Sequence changes in a minibinder against a Pseudonocardia DsrE family protein

The target is a DsrE family protein from Pseudonocardia, possibly a single domain of it.

Target sequence: MSSDRPVRVVVQHDTIDRDAVRAVTNLLRALPGARVRLVLHGPAVLTSRADLTELDDLPPEAEVVACRTALRDRGIDPADLRPDVGTVPSGVAEVVQLQHDGWSYLRV

Starting binder, 71 residues: SKELTKEFREEVFQTIKDIVNYYKRKEDINSEKYIKVKKEAIKAKKKLIKIKDYEDFKKVFEEFLKIVKSL

Folding the sequences together gives this model.
């Protein structure tokens, strides 16, 4: 039975740059209506800070979550995050869970 | 003059986040209302994190709330 659900993509990103924004932008242009969740872990959680600009050009329909373990390890106070960034206990567990739930996986 | 406490700052930041999440749950993710709330919340927080004065801080927060209320 084919699914009528939109394409759902989890994007894993662990570097401090704008590459995830560019990739998500290109993905949504190629697959309009896709549901995209960007999972930031490792050093990339730094870009979730409100005072930084790396995520400013992220398409507004994309969702962003930061790994709480990575935030804690780097001393990043959740109160300092962009208001559009959610958090998850473990970024790797989020990626695994979403794949289990049928999301396509992309690492950038 | 009233002092800008860490507790009040964090309460305001949490309120902004809660408003963004409210619109995310109530609107389509492509909704113009949600997109505007998200953009205005990011803009407001970028200003708020730099402000040390209670009255200046409160003013920026109230300006954000006024924008949301007009939707």

The site consists mostly of target loops spanning R49 to E63 and D77 to D84. It is rich in acidic residues, with nonpolar surface at A50, P60, A79 and P83. The starting binder meets it with two helices and serves as the first lead. All structures, and the effects of all replacements, are computed rather than measured.

1. Replacing I with P at binder position 29 leaves computed binding about unchanged. Both residues sit in the loop between the helices and only graze target E61 and E63. Binder Y34 gains a hydrogen bond to target E63 while binder K24 stops packing against it. The current lead stays.

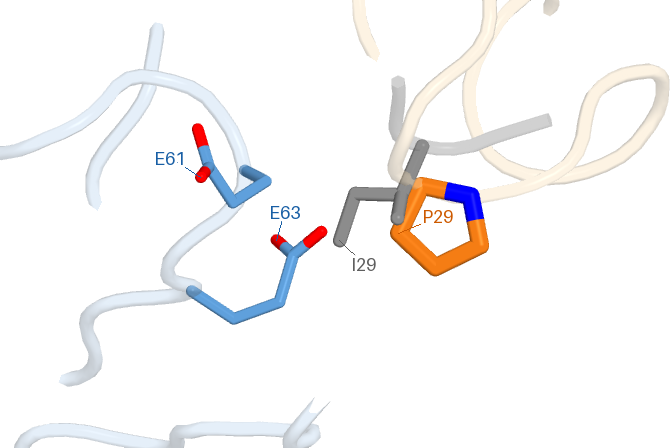
I to P at position 29 near target E61 and E63, with the old side chain gray, the new one orange and target residues blue. Dashes in these pictures mark polar contacts in a single prediction; the description keeps to bonds found in a majority of the models.

2. Together, K to Y at position 24 and K to L at position 45 are predicted to destabilize the complex greatly. In the lead, binder K24 forms a salt bridge with target E63, and binder K45 hydrogen-bonds to the backbone of target A79 and L81. Removing both positive charges may be costly on this acidic surface, but the variant has no reliable placement to inspect.

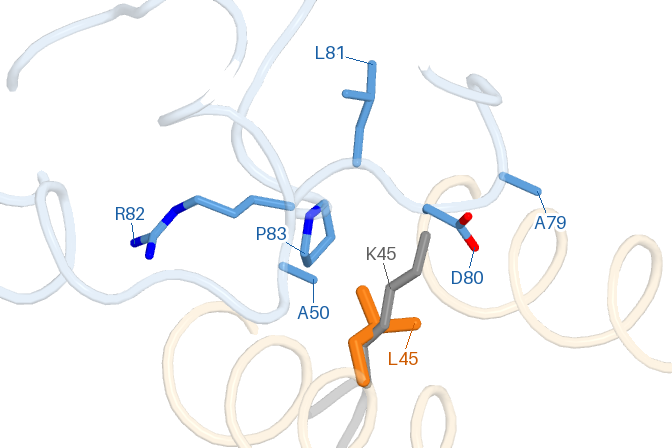
K to L at position 45, with target A50, A79, D80, L81 and P83.

3. With Y to W at position 34, computed binding holds roughly steady. The tyrosine, in the second helix, brushes target P60, and the tryptophan only brushes E61 and E63. The larger ring finds no close packing and is not retained.

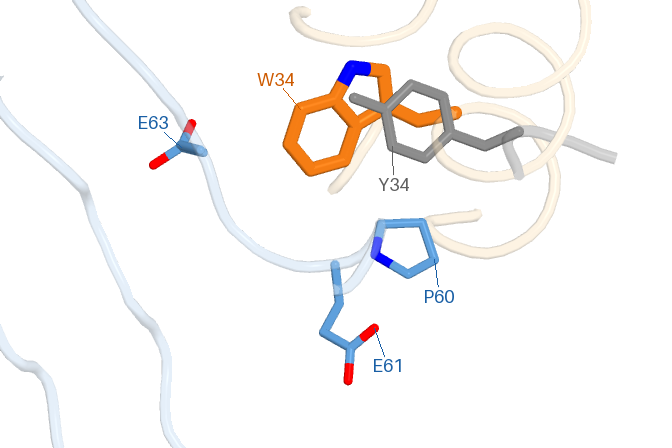
Y to W at position 34, with target P60, E61 and E63.

4. The design with F to Y at position 13 and I to W at position 49 is expected to be a much weaker binder. Position 13, in the first helix, largely loses its packing on target A79. Position 49 shifts from target A50 and D51 to D51 and D80. The added bulk may fit poorly at either position.

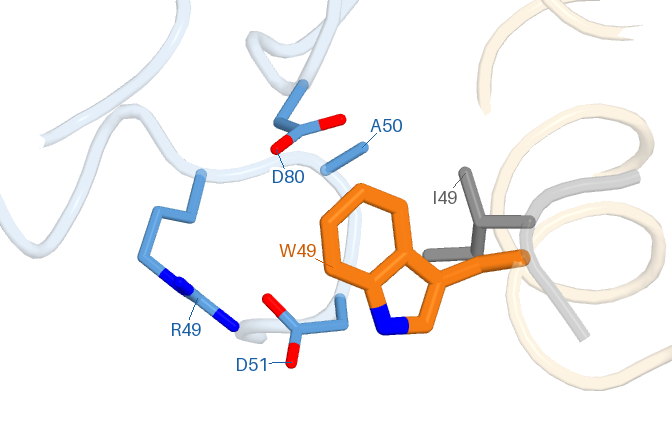
I to W at position 49, with target R49, A50, D51 and D80.

5. Combining I to T at position 16, K to L at 24, K to G at 38 and I to L at 42 sends computed binding sharply down. The replacements affect packing on target R82, P83 and D84, the E63 salt bridge, and hydrogen bonds to the P60 and A62 backbone. Glycine may also loosen the helix. No dependable binding geometry emerges, and the causes cannot be separated.

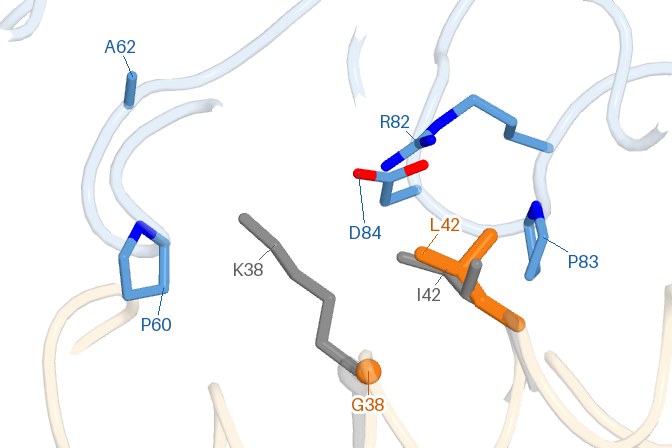
I to L at position 42 and K to G at 38, overlaid on the lead's pose, with target P60, A62, R82, P83 and D84.

6. K to R at position 38 is predicted to stabilize the complex. The arginine keeps the packing on target P60 and D84, trades backbone hydrogen bonds to P60 and A62 for one to L58, and adds a salt bridge with D84. Its broad guanidinium group plausibly serves both polar partners, outweighing the nearby positive charge of target R82. Binder Y34 also settles against target P60. This design becomes the current lead.

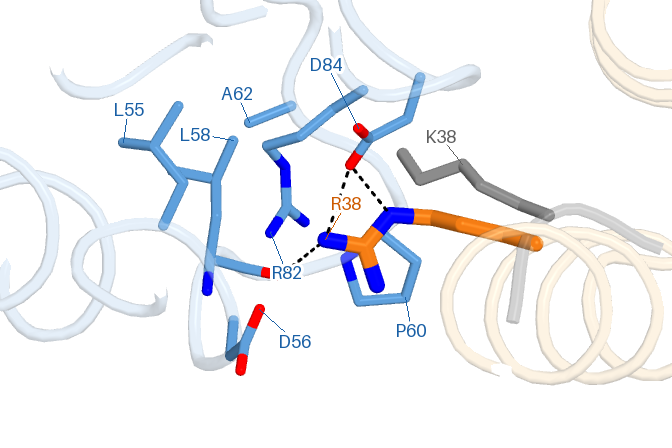
K to R at position 38, with target L58, P60, R82 and D84.

7. F to M at position 13, R to D at 25, R to K at 38 and D to S at 53 leave computed binding essentially level. Binder M13 still packs on target A79, and positions 25 and 53 make no lasting contact. Binder K38 keeps the D84 salt bridge but loses target L58 and P60. A new salt bridge from binder R9 to target D80 may compensate. The lead is unchanged.

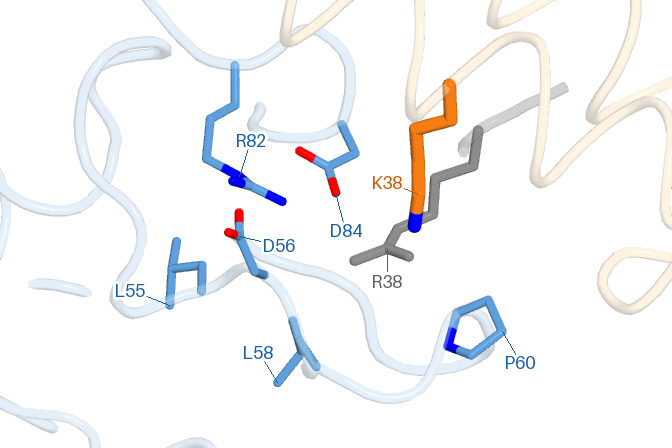
R to K at position 38, with target L58, P60, R82 and D84.

8. Computed binding goes down with K to W at position 17 and I to M at 35. Binder W17 keeps a hydrogen bond to the target V85 backbone and adds packing on P83, while M35 still packs on P60. These contacts do not account for the decline.

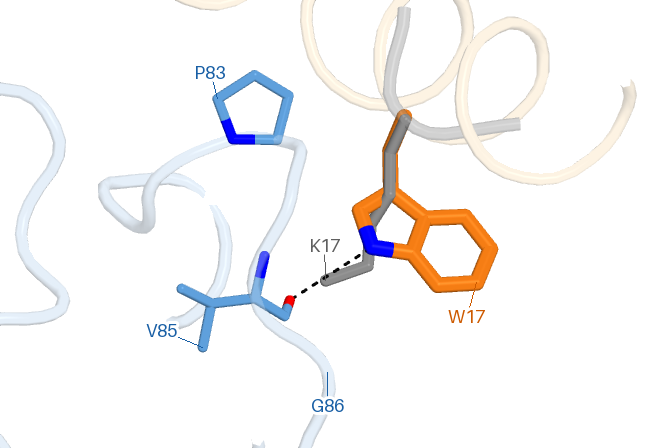
K to W at position 17, with target P83, V85 and G86.

9. The design carrying F to Y at position 13, K to L at 17, I to T at 42 and K to L at 45 is expected to be a weaker binder. It docks differently, with positions 13 and 17 against target L46. Binder T42 hydrogen-bonds to target D51, whereas the isoleucine packed on R82, P83 and D84. The new contacts apparently do not repay the old ones.

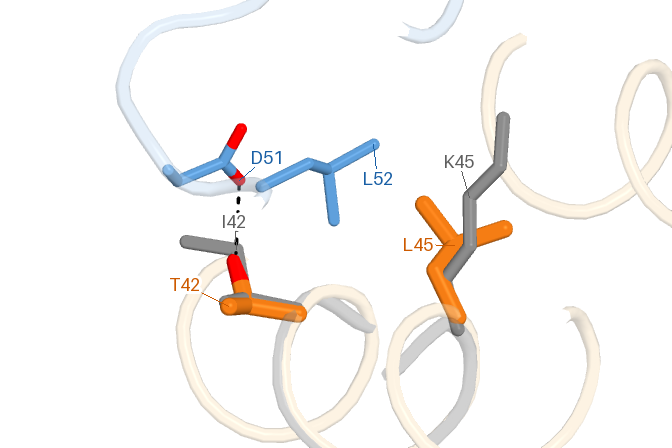
I to T at position 42 and K to L at 45, with the lead overlaid on the variant's pose, beside target D51 and L52.

10. A to N at position 41 with I to L at 42 is predicted to destabilize the complex severely. Both original residues pack on target P83, and the variant cannot be placed with confidence. The proline may leave little room for a larger polar residue or a differently branched one.

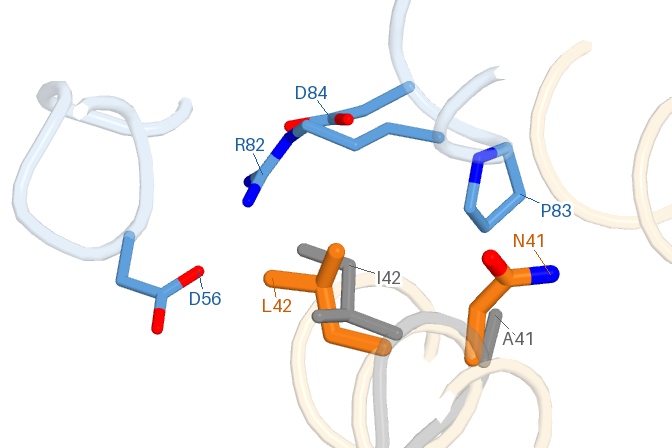
A to N at position 41 and I to L at 42, overlaid on the lead's pose, with target R82, P83 and D84.

11. With E to Y at position 10, Y to K at 34, I to M at 42 and K to E at 45, computed binding goes far down. The binder changes orientation, and positions 42 and 45 move from target P83 to P60. The acidic target may repel the new glutamate, although that replacement is not isolated.

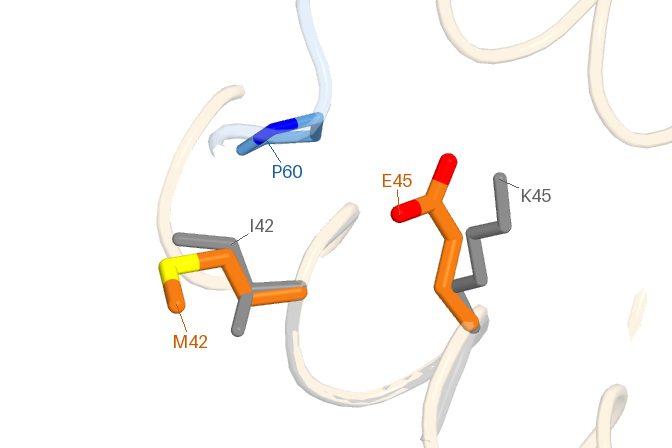
K to E at position 45 and I to M at 42, with the lead overlaid on the variant's pose, beside target P60.

12. S to N at position 1, S to D at 31, R to K at 38 and K to V at 45 give what is expected to be a far weaker binder. Positions 1 and 31 lie off the interface, and binder K38 lacks the salt bridge to target D84. Binder V45 keeps target P83 but loses A50 and the hydrogen bonds to A79 and L81. Design 7 tolerates K38, so suspicion falls on the valine, whose branched shape suits helices poorly.

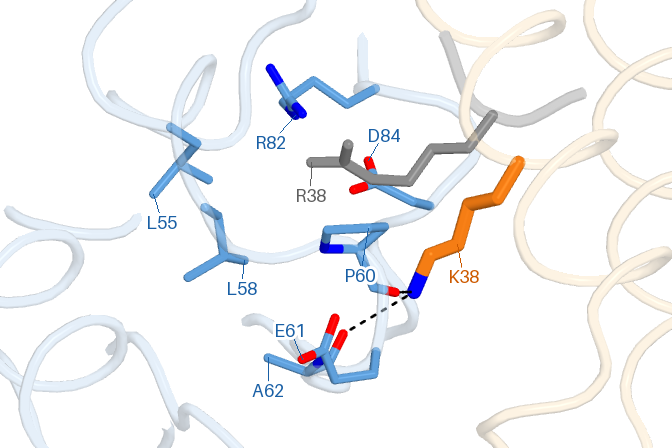
R to K at position 38, with target L58, P60, A62 and D84.

13. Computed binding goes up with F to M at position 13, K to A at 17, I to P at 29 and N to Y at 30. Binder P29 and Y30 bring a previously unengaged loop onto target P60 and E61, and Y30 hydrogen-bonds to E61. Binder M13 stays on target A79, A17 exchanges the V85 hydrogen bond for packing on P83, and R9 pairs with D80. P29 alone is neutral in design 1, so the gain may involve Y30 or the combination. All four replacements enter the current lead.

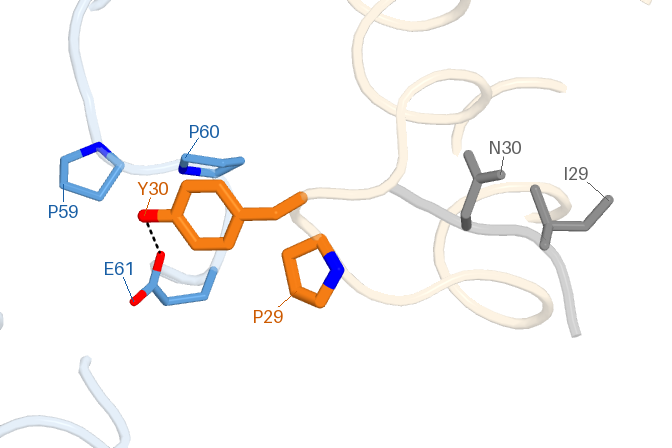
I to P at position 29 and N to Y at 30, with the previous lead overlaid on the variant's pose, beside target P59, P60 and E61.

14. I to M at position 16 and K to A at 45 are together predicted to stabilize the complex. The methionine packs on target P83, which the isoleucine only skims. The alanine gives up the hydrogen bonds to target A79 and L81 but keeps P83, so those bonds are dispensable here. Binder K24 and Y34 gain hydrogen bonds to the backbone of target A62 and P60, respectively. A small, helix-favoring residue may let the binder seat better, though neither replacement is tested alone. This design becomes the current lead.

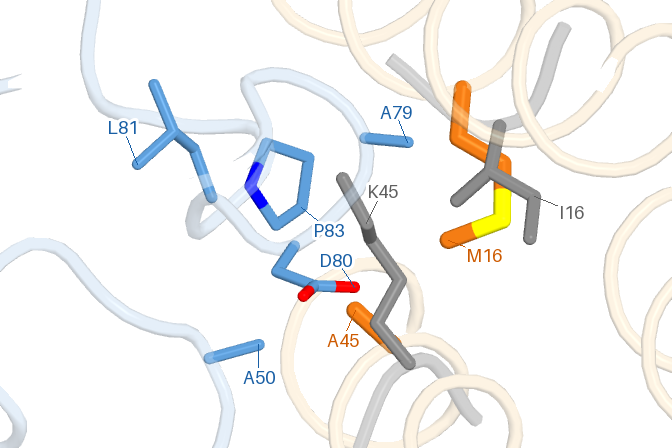
K to A at position 45 and I to M at 16, with target A79, L81 and P83.

15. A to R at position 17, A to E at 41, I to T at 42 and A to S at 45 are predicted to destabilize the complex markedly. All four original residues pack on target P83. Polar or charged groups probably suit its nonpolar ring poorly, and no reliable arrangement is found.

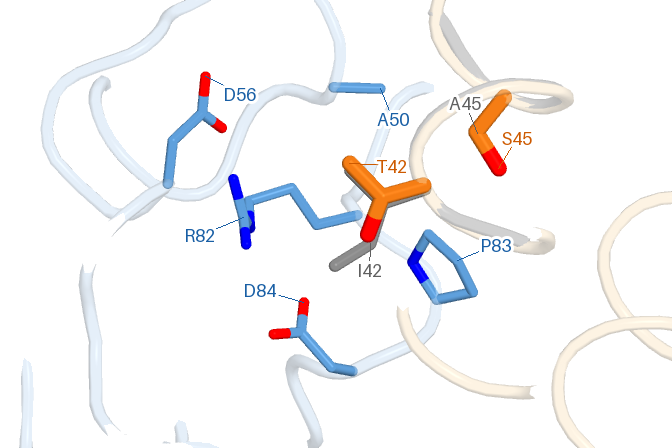
I to T at position 42 and A to S at 45, overlaid on the lead's pose, with target R82, P83 and D84.

16. M to V at position 16, K to R at 24, R to N at 25 and I to V at 49 make little difference to computed binding. Binder V16 stays on target P83, R24 moves its backbone hydrogen bond from A62 to P60, and N25 remains off the interface. Binder V49 packs on target A50 and D80 instead of D51 and D80. The current lead stands.

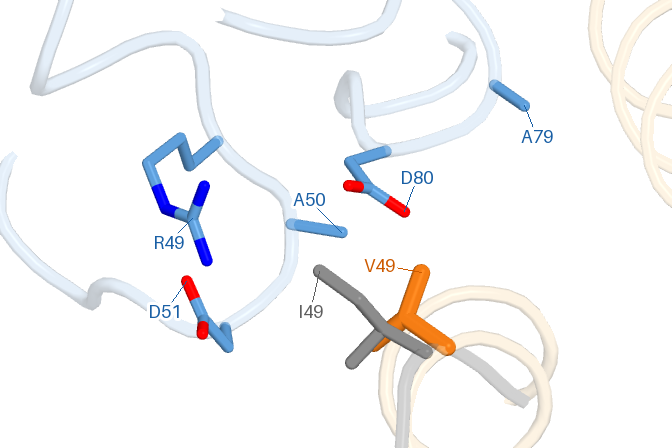
I to V at position 49, with target A50, D51 and D80.

Design 14 is the best overall and is expected to be a much stronger binder than the start, with a confidently modelled interface. It carries M13, M16, A17, P29, Y30, R38 and A45.

Final binder: SKELTKEFREEVMQTMADIVNYYKRKEDPYSEKYIKVRKEAIKAAKKLIKIKDYEDFKKVFEEFLKIVKSL

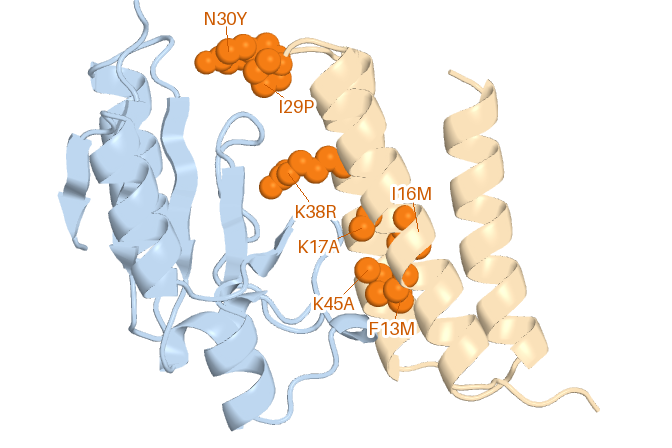
The final complex, with the target pale blue, the binder pale orange and side chains that differ from the start as orange spheres.

The predictions favor a nonpolar cradle around target P83, formed by methionine or valine at binder position 16, alanines at 17, 41 and 45, and isoleucine at 42. Every design that replaces I42 has weaker computed binding, although always with other replacements present. The acidic rim favors positive binder residues, with R38 on target D84, R9 on D80 and K46 on D56. Arginine at 38 is the only gain traced to a single replacement. Binder P29, Y30, Y34 and I35 cover target P60 and E61, while methionine or phenylalanine at 13 suits A79 and a modest aliphatic residue suits 49.

On evidence from combined replacements, the predictions argue against polar substitutions at binder positions 41 and 42, leucine, valine or glutamate at 45, tyrosine at 13, and tryptophan at 17 or 49.